# Side-chain swaps in a minibinder against a YgjP-like metallopeptidase domain

The covered surface of the target, a YgjP-like metallopeptidase domain-containing protein from Bacteroidota, comprised an exposed strand edge, a basic loop leading into it, and an adjacent helix bearing hydrophobic side chains and lysines. All structures and effects on binding were computed, not measured.

Target sequence: MGTLRAGDLVFTLSRSVRKSVGLTIRKDGSVHVRAPFWLPVQEVIRMVSGKSSWVRSKQQTMKNQQVIPAPGPELNRIKKQALLKFRMIASPWEEHFRVRYGVAPKKWTVREMNTRWGSCSTATGRITLNLRLYYKPDACIEYIVVHELCHLIHPNHGKDFYTLLERELPDWKTSRKQLKA

Starting binder (67 residues): MYRVELYRNEDYGDEITPSSEPSIAFEVDIDDEDEALEDAVLKALRENGIPESEAPLYFVLVEEIEN

Initially, the binder's third strand paired with the target's Val21, Leu23 and Ile25. Binder Phe59 and Leu61 packed between that strand and the helix, while acidic binder residues met target Arg18, Arg26 and Arg34. Each trial applied swaps to the incumbent, the best binder so far.

## The acidic loop and third strand

In trial 1, Y7F/D34A/E54D was predicted to reduce target engagement. In the binder's acidic loop, Ala34 lost the aspartate's hydrogen bond to target Ser16 and its salt bridges to Arg18 and Arg34. Binder Phe7 still packed on target Lys51, and binder position 54 made no steady contact. The lost polar contacts were a plausible cause, although no swap was isolated.

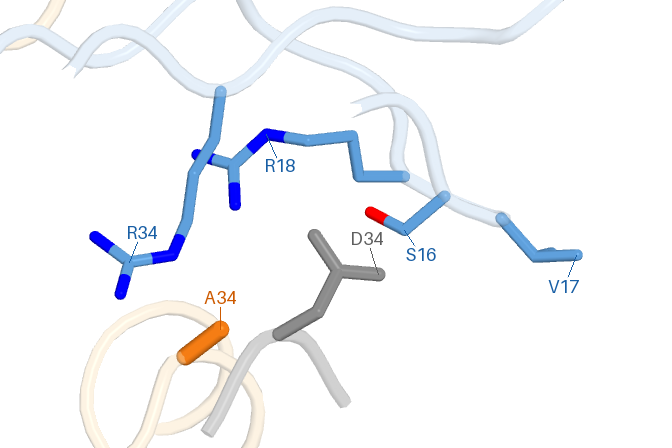
D34A near target Ser16, Arg18 and Arg34, with the old side chain gray, the new one orange and target residues blue. These views use one predicted model apiece and draw its polar contacts as dashes; only those that persist from model to model count as bonds in the text.

For the E63Q variant in trial 2, predicted binding improved, and it became the incumbent. This third-strand glutamate had formed a salt bridge with target Lys58, whereas glutamine only grazed Lys58 and Met62. Elsewhere, binder Ile16 gained a backbone hydrogen bond to target Gly50 and packed on Lys51, replacing other binder contacts with that lysine. The benefit may have come from this reseated loop.

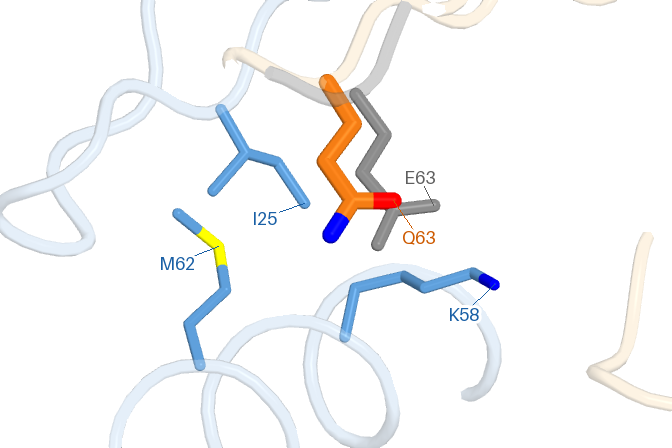
E63Q beside target Ile25, Lys58 and Met62.

Against the incumbent, E33A/D34N/L61E/E66N (trial 3) was predicted to leave a far poorer binder. No reliable pose emerged. Binder Asp34 and Glu66 had formed salt bridges with target Arg34 and Lys27, and binder Leu61 had rested on target Leu23 and Trp54. Removing those charges while placing a carboxylate in a hydrophobic site was probably costly.

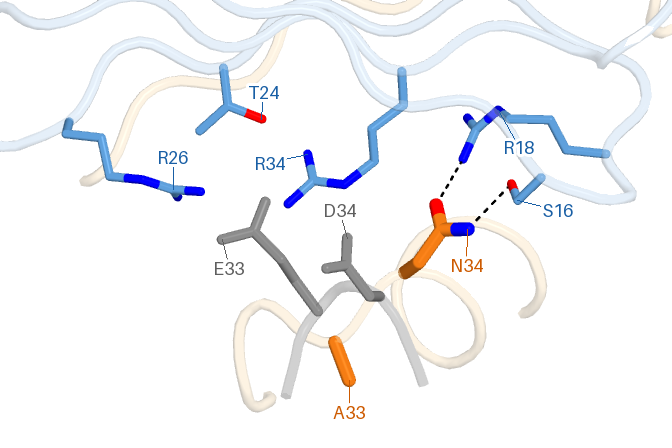
D34N and E33A near target Arg18, Arg26 and Arg34.

All told, the E38L/L42E/L61E/E66I variant of trial 4 was expected to bind far more weakly. Again it could not be placed with confidence. Glu38, in the binder's first helix, had formed a salt bridge with target Arg18, which leucine cannot do. L61E and removal of Glu66 were shared with trial 3, making both suspects without separating them.

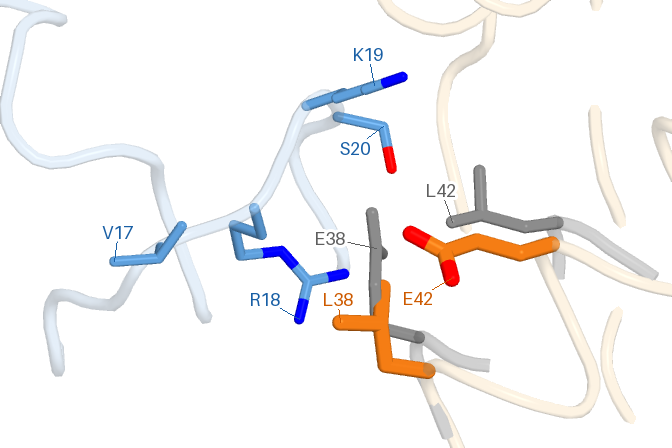
E38L and L42E near target Arg18, Lys19 and Ser20, with the variant overlaid on the earlier pose.

## The long loop, helices and strand edge

In trial 5, Y12K/E15Q/I16L made predicted binding weaker. All lay in the long loop after the binder's first strand. Leu16 kept neither the backbone bond to target Gly50 nor the packing on Lys51, and binder Phe59 lost contact with target Val21 and Met47. A β-branched residue at position 16 may have held the loop better.

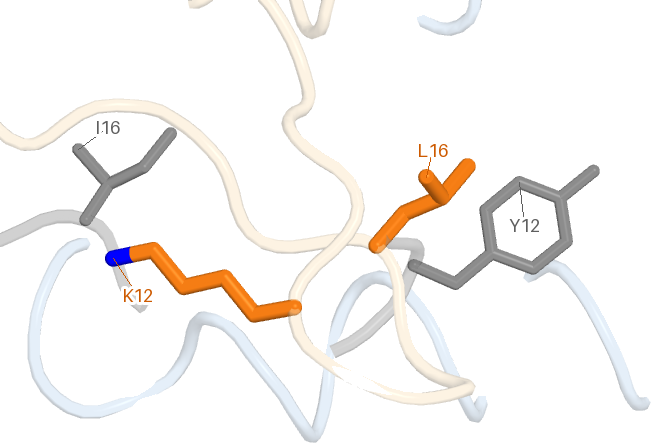
I16L and Y12K, with the old binder overlaid on the new pose and no target residue close enough to draw.

The predicted effect of D14T/E38Y/E66D in trial 6 was negligible, and the incumbent stayed. Binder Tyr38 gave up the salt bridge to target Arg18 but still packed on it and hydrogen-bonded to the backbone of Lys19 and Ser20. Binder Thr14 kept its backbone bond to target Lys51, and binder Asp66 the salt bridge to target Lys27. Charge at position 38 thus appeared dispensable.

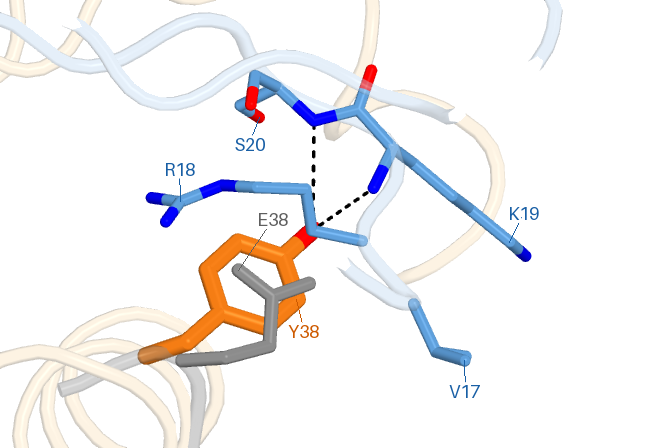
E38Y beside target Arg18, Lys19 and Ser20.

For D14T/E38Y/P56E/V62I in trial 7, computed binding improved, and all four swaps were carried forward. Binder Ile62 retained the backbone pairing with target Leu23 and Ile25 and the packing on Thr24. Glu56, in the binder's second helix, packed on target Lys19 as proline had. Comparison with trial 6 pointed tentatively to V62I or P56E. Isoleucine suits strands and might cover target Thr24 more fully, but no new contact explained the gain.

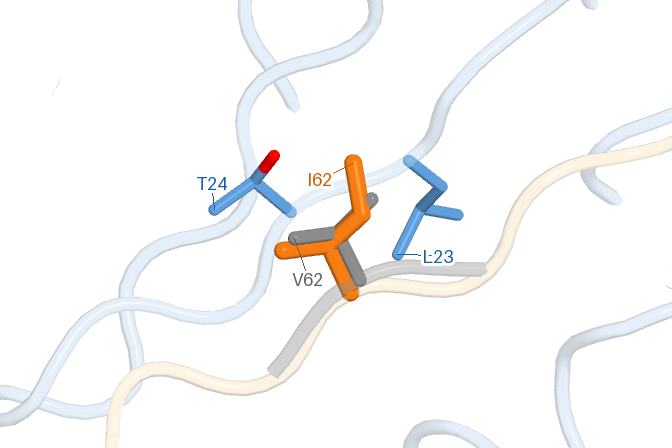
V62I beside target Leu23 and Thr24.

Y38W/I62E/I65N, in trial 8, was predicted to leave a poorer binder than the incumbent. Binder Trp38 packed on the basic loop but lost the hydrogen bond to the backbone of target Lys19. Binder Glu62 gained a salt bridge to target Arg18 and a hydrogen bond to Thr24, while binder Asn65 remained marginal. These new polar contacts perhaps failed to offset glutamate's lower strand propensity and the loss of the tyrosine hydroxyl.

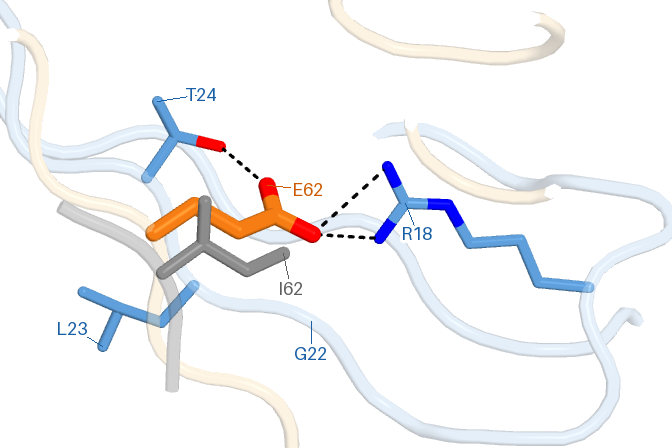
I62E near target Arg18, Leu23 and Thr24.

Overall, the I16V/L37Q/E56P variant of trial 9 was modelled to bind more strongly and became the incumbent. Binder Val16, also β-branched, preserved the contacts with target Gly50, Lys51 and Trp54. Binder Gln37 had no steady contact, and Pro56 was restored against target Lys19. Binder Asn9 gained a hydrogen bond to target Lys51, and binder Asp32 engaged target Thr24 and Arg34 as binder Asp34 let go. No single swap could be credited.

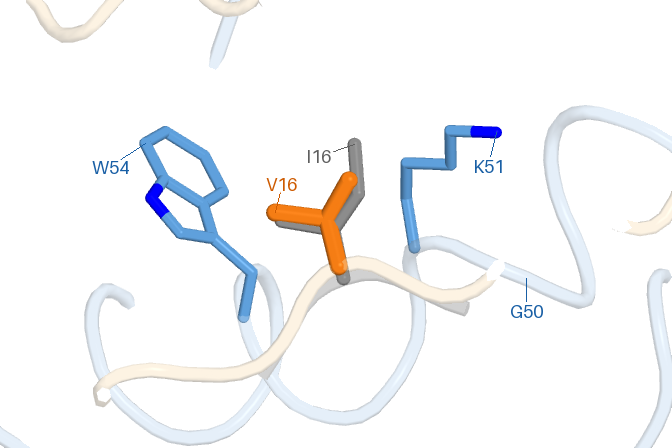
I16V beside target Gly50, Lys51 and Trp54, with the old binder overlaid on the new pose.

## Around the target helix and beside the paired strand

In trial 10, L57Y made predicted binding much weaker. Neither residue at this second-helix position touched the target steadily. Nevertheless, binder Asn9 and Thr14 lost their bonds to target Lys51, and binder Tyr12 left target Met47. The larger ring may have disturbed the binder's own packing and thereby its long loop.

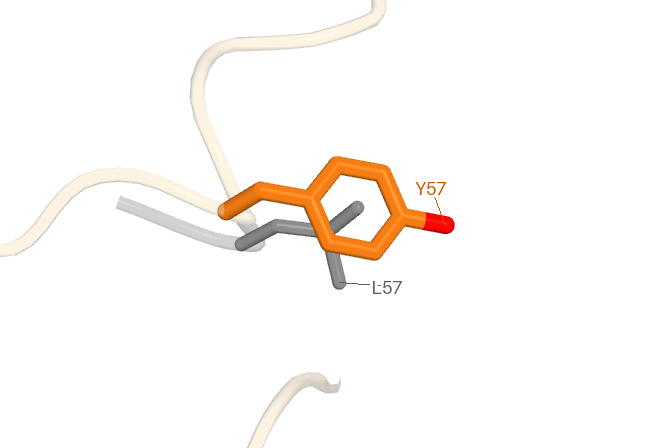
L57Y, with no target residue close enough to draw.

E5Y (trial 11) sharply reduced computed target engagement. In the binder's first strand, tyrosine packed on target Trp54, which glutamate had only brushed. However, binder Asp32 lost its packing on target Thr24 and its backbone bond to Arg34, while binder Asp34 regained contacts. The new aromatic contact apparently came at a cost elsewhere.

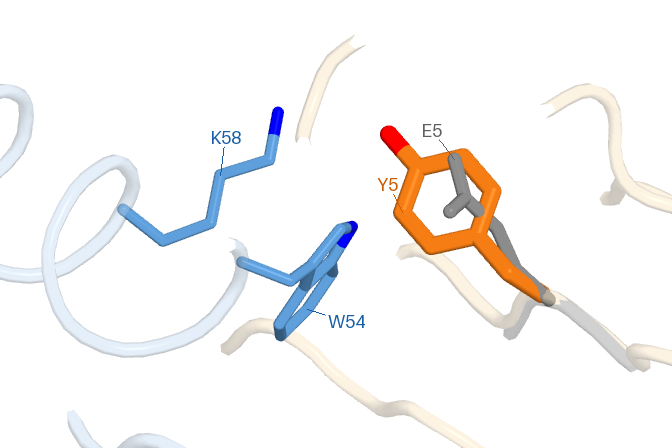
E5Y near target Trp54 and Lys58.

For the N9F variant in trial 12, predicted binding deteriorated markedly. This loop residue traded a hydrogen bond to target Lys51 for packing on Met47. The pose shifted, and binder Tyr12, Thr14 and Val16 lost contacts with the target helix. A small polar side chain seemed better suited to seating the loop.

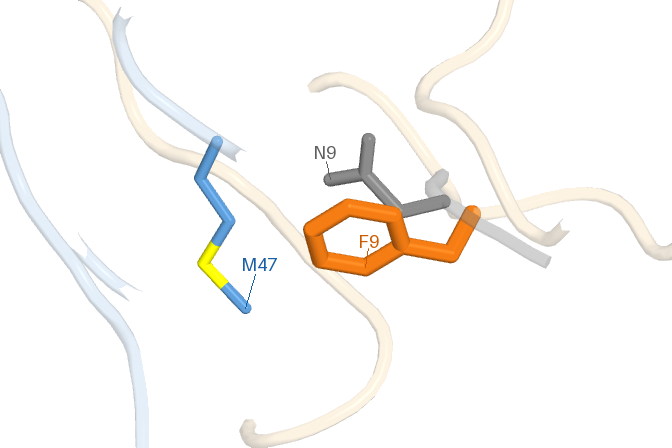
N9F beside target Met47, with the old binder overlaid on the new pose.

Relative to the incumbent, E5Y/N9F/E15Y (trial 13) was predicted to give a much poorer binder. Binder Tyr5 packed on target Trp54, and binder Phe9 and Tyr15 on target Met47. The pose shifted again, with the same loop contacts lost, suggesting that added aromatic packing could not replace them.

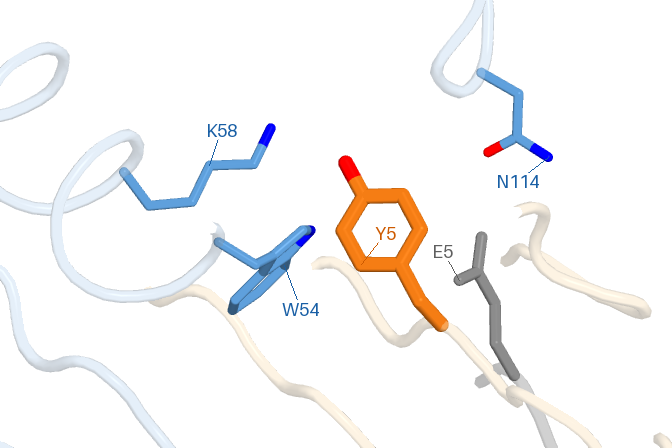
E5Y near target Trp54, Lys58 and Asn114.

E15Y alone, in trial 14, was likewise expected to bind far more weakly. Binder Glu15 had merely skimmed target Gly50, and tyrosine made no steady contact. Binder Asn9, Tyr12 and Thr14 lost contacts with the target helix, so position 15 probably mattered through the loop's conformation.

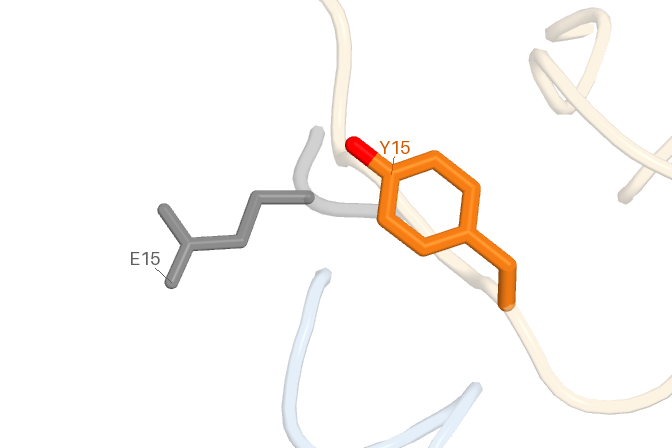
E15Y, with the old binder overlaid on the new pose and no target residue close enough to draw.

In trial 15, I65S made modelled binding weaker. This residue, at the end of the binder's third strand, lost only a glancing contact with target Lys27. The contacts did not explain the result, though serine may support a strand less well.

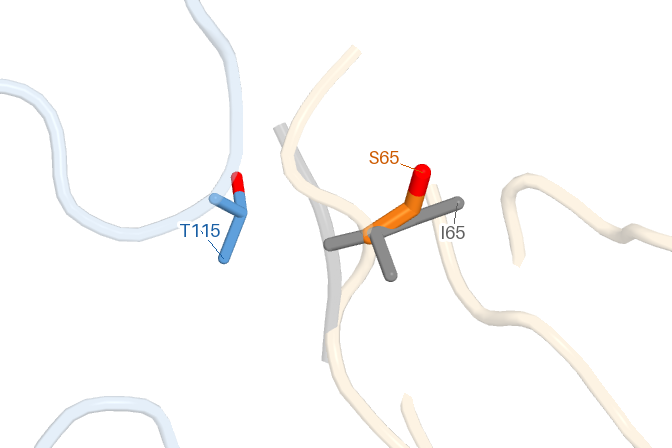
I65S near target Thr115, with the old binder overlaid on the new pose.

V16S/E52Y/Y58L/I62R (trial 16) greatly reduced predicted engagement. Binder Ser16 lost the backbone bond to target Gly50 and the packing on Lys51 and Trp54. Tyr52, in the binder's second helix, gave up the salt bridge to target Lys19. Binder Arg62 kept the strand pairing, and Leu58 stayed peripheral. The losses at positions 16 and 52 were the likeliest contributors.

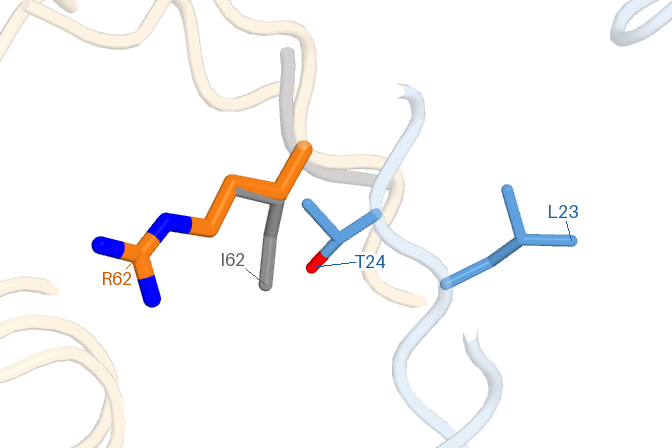
I62R beside target Leu23 and Thr24.

## The whole interface

The best design overall came from trial 9 and carried D14T/I16V/L37Q/E38Y/V62I/E63Q. It was predicted to bind far better than the start, with a confidently modelled interface.

Final binder: MYRVELYRNEDYGTEVTPSSEPSIAFEVDIDDEDEAQYDAVLKALRENGIPESEAPLYFVLIQEIEN

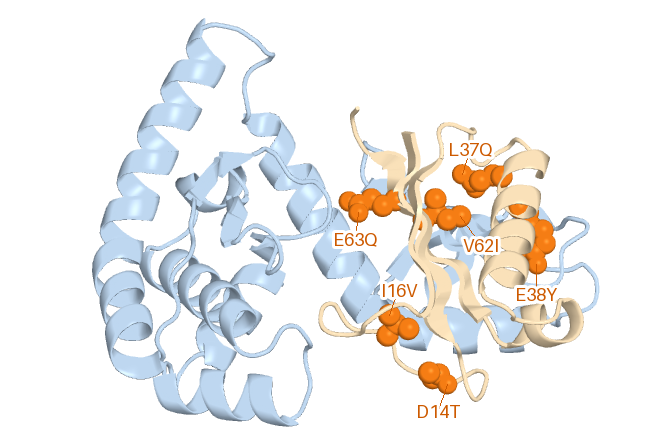
The final complex, with the target pale blue, the binder pale orange and side chains differing from the start as orange spheres.

The predictions favored backbone pairing of binder positions 60, 62 and 64 with the target's strand edge, with a β-branched residue at 62 and neutral glutamine at 63. Hydrophobic binder Phe59 and Leu61 covered target Leu23, Met47 and Trp54 between them. Along the target helix, the preferred binder loop had small polar Asn9, aromatic Tyr12, a backbone bond from position 14 and a β-branched hydrophobic residue at 16. Acidic binder residues at 31–33, 52 and 66 complemented target Arg26, Arg34, Lys19 and Lys27, while either tyrosine or glutamate served at binder position 38.

The predictions disfavored aromatic swaps at binder positions 5, 9, 15 and 57, and serine at 65. Less certainly, since they appeared only in combinations, they argued against charge at 61 or 62 and leucine or serine at 16. Keeping the long loop seated appeared to matter more than adding an individual contact.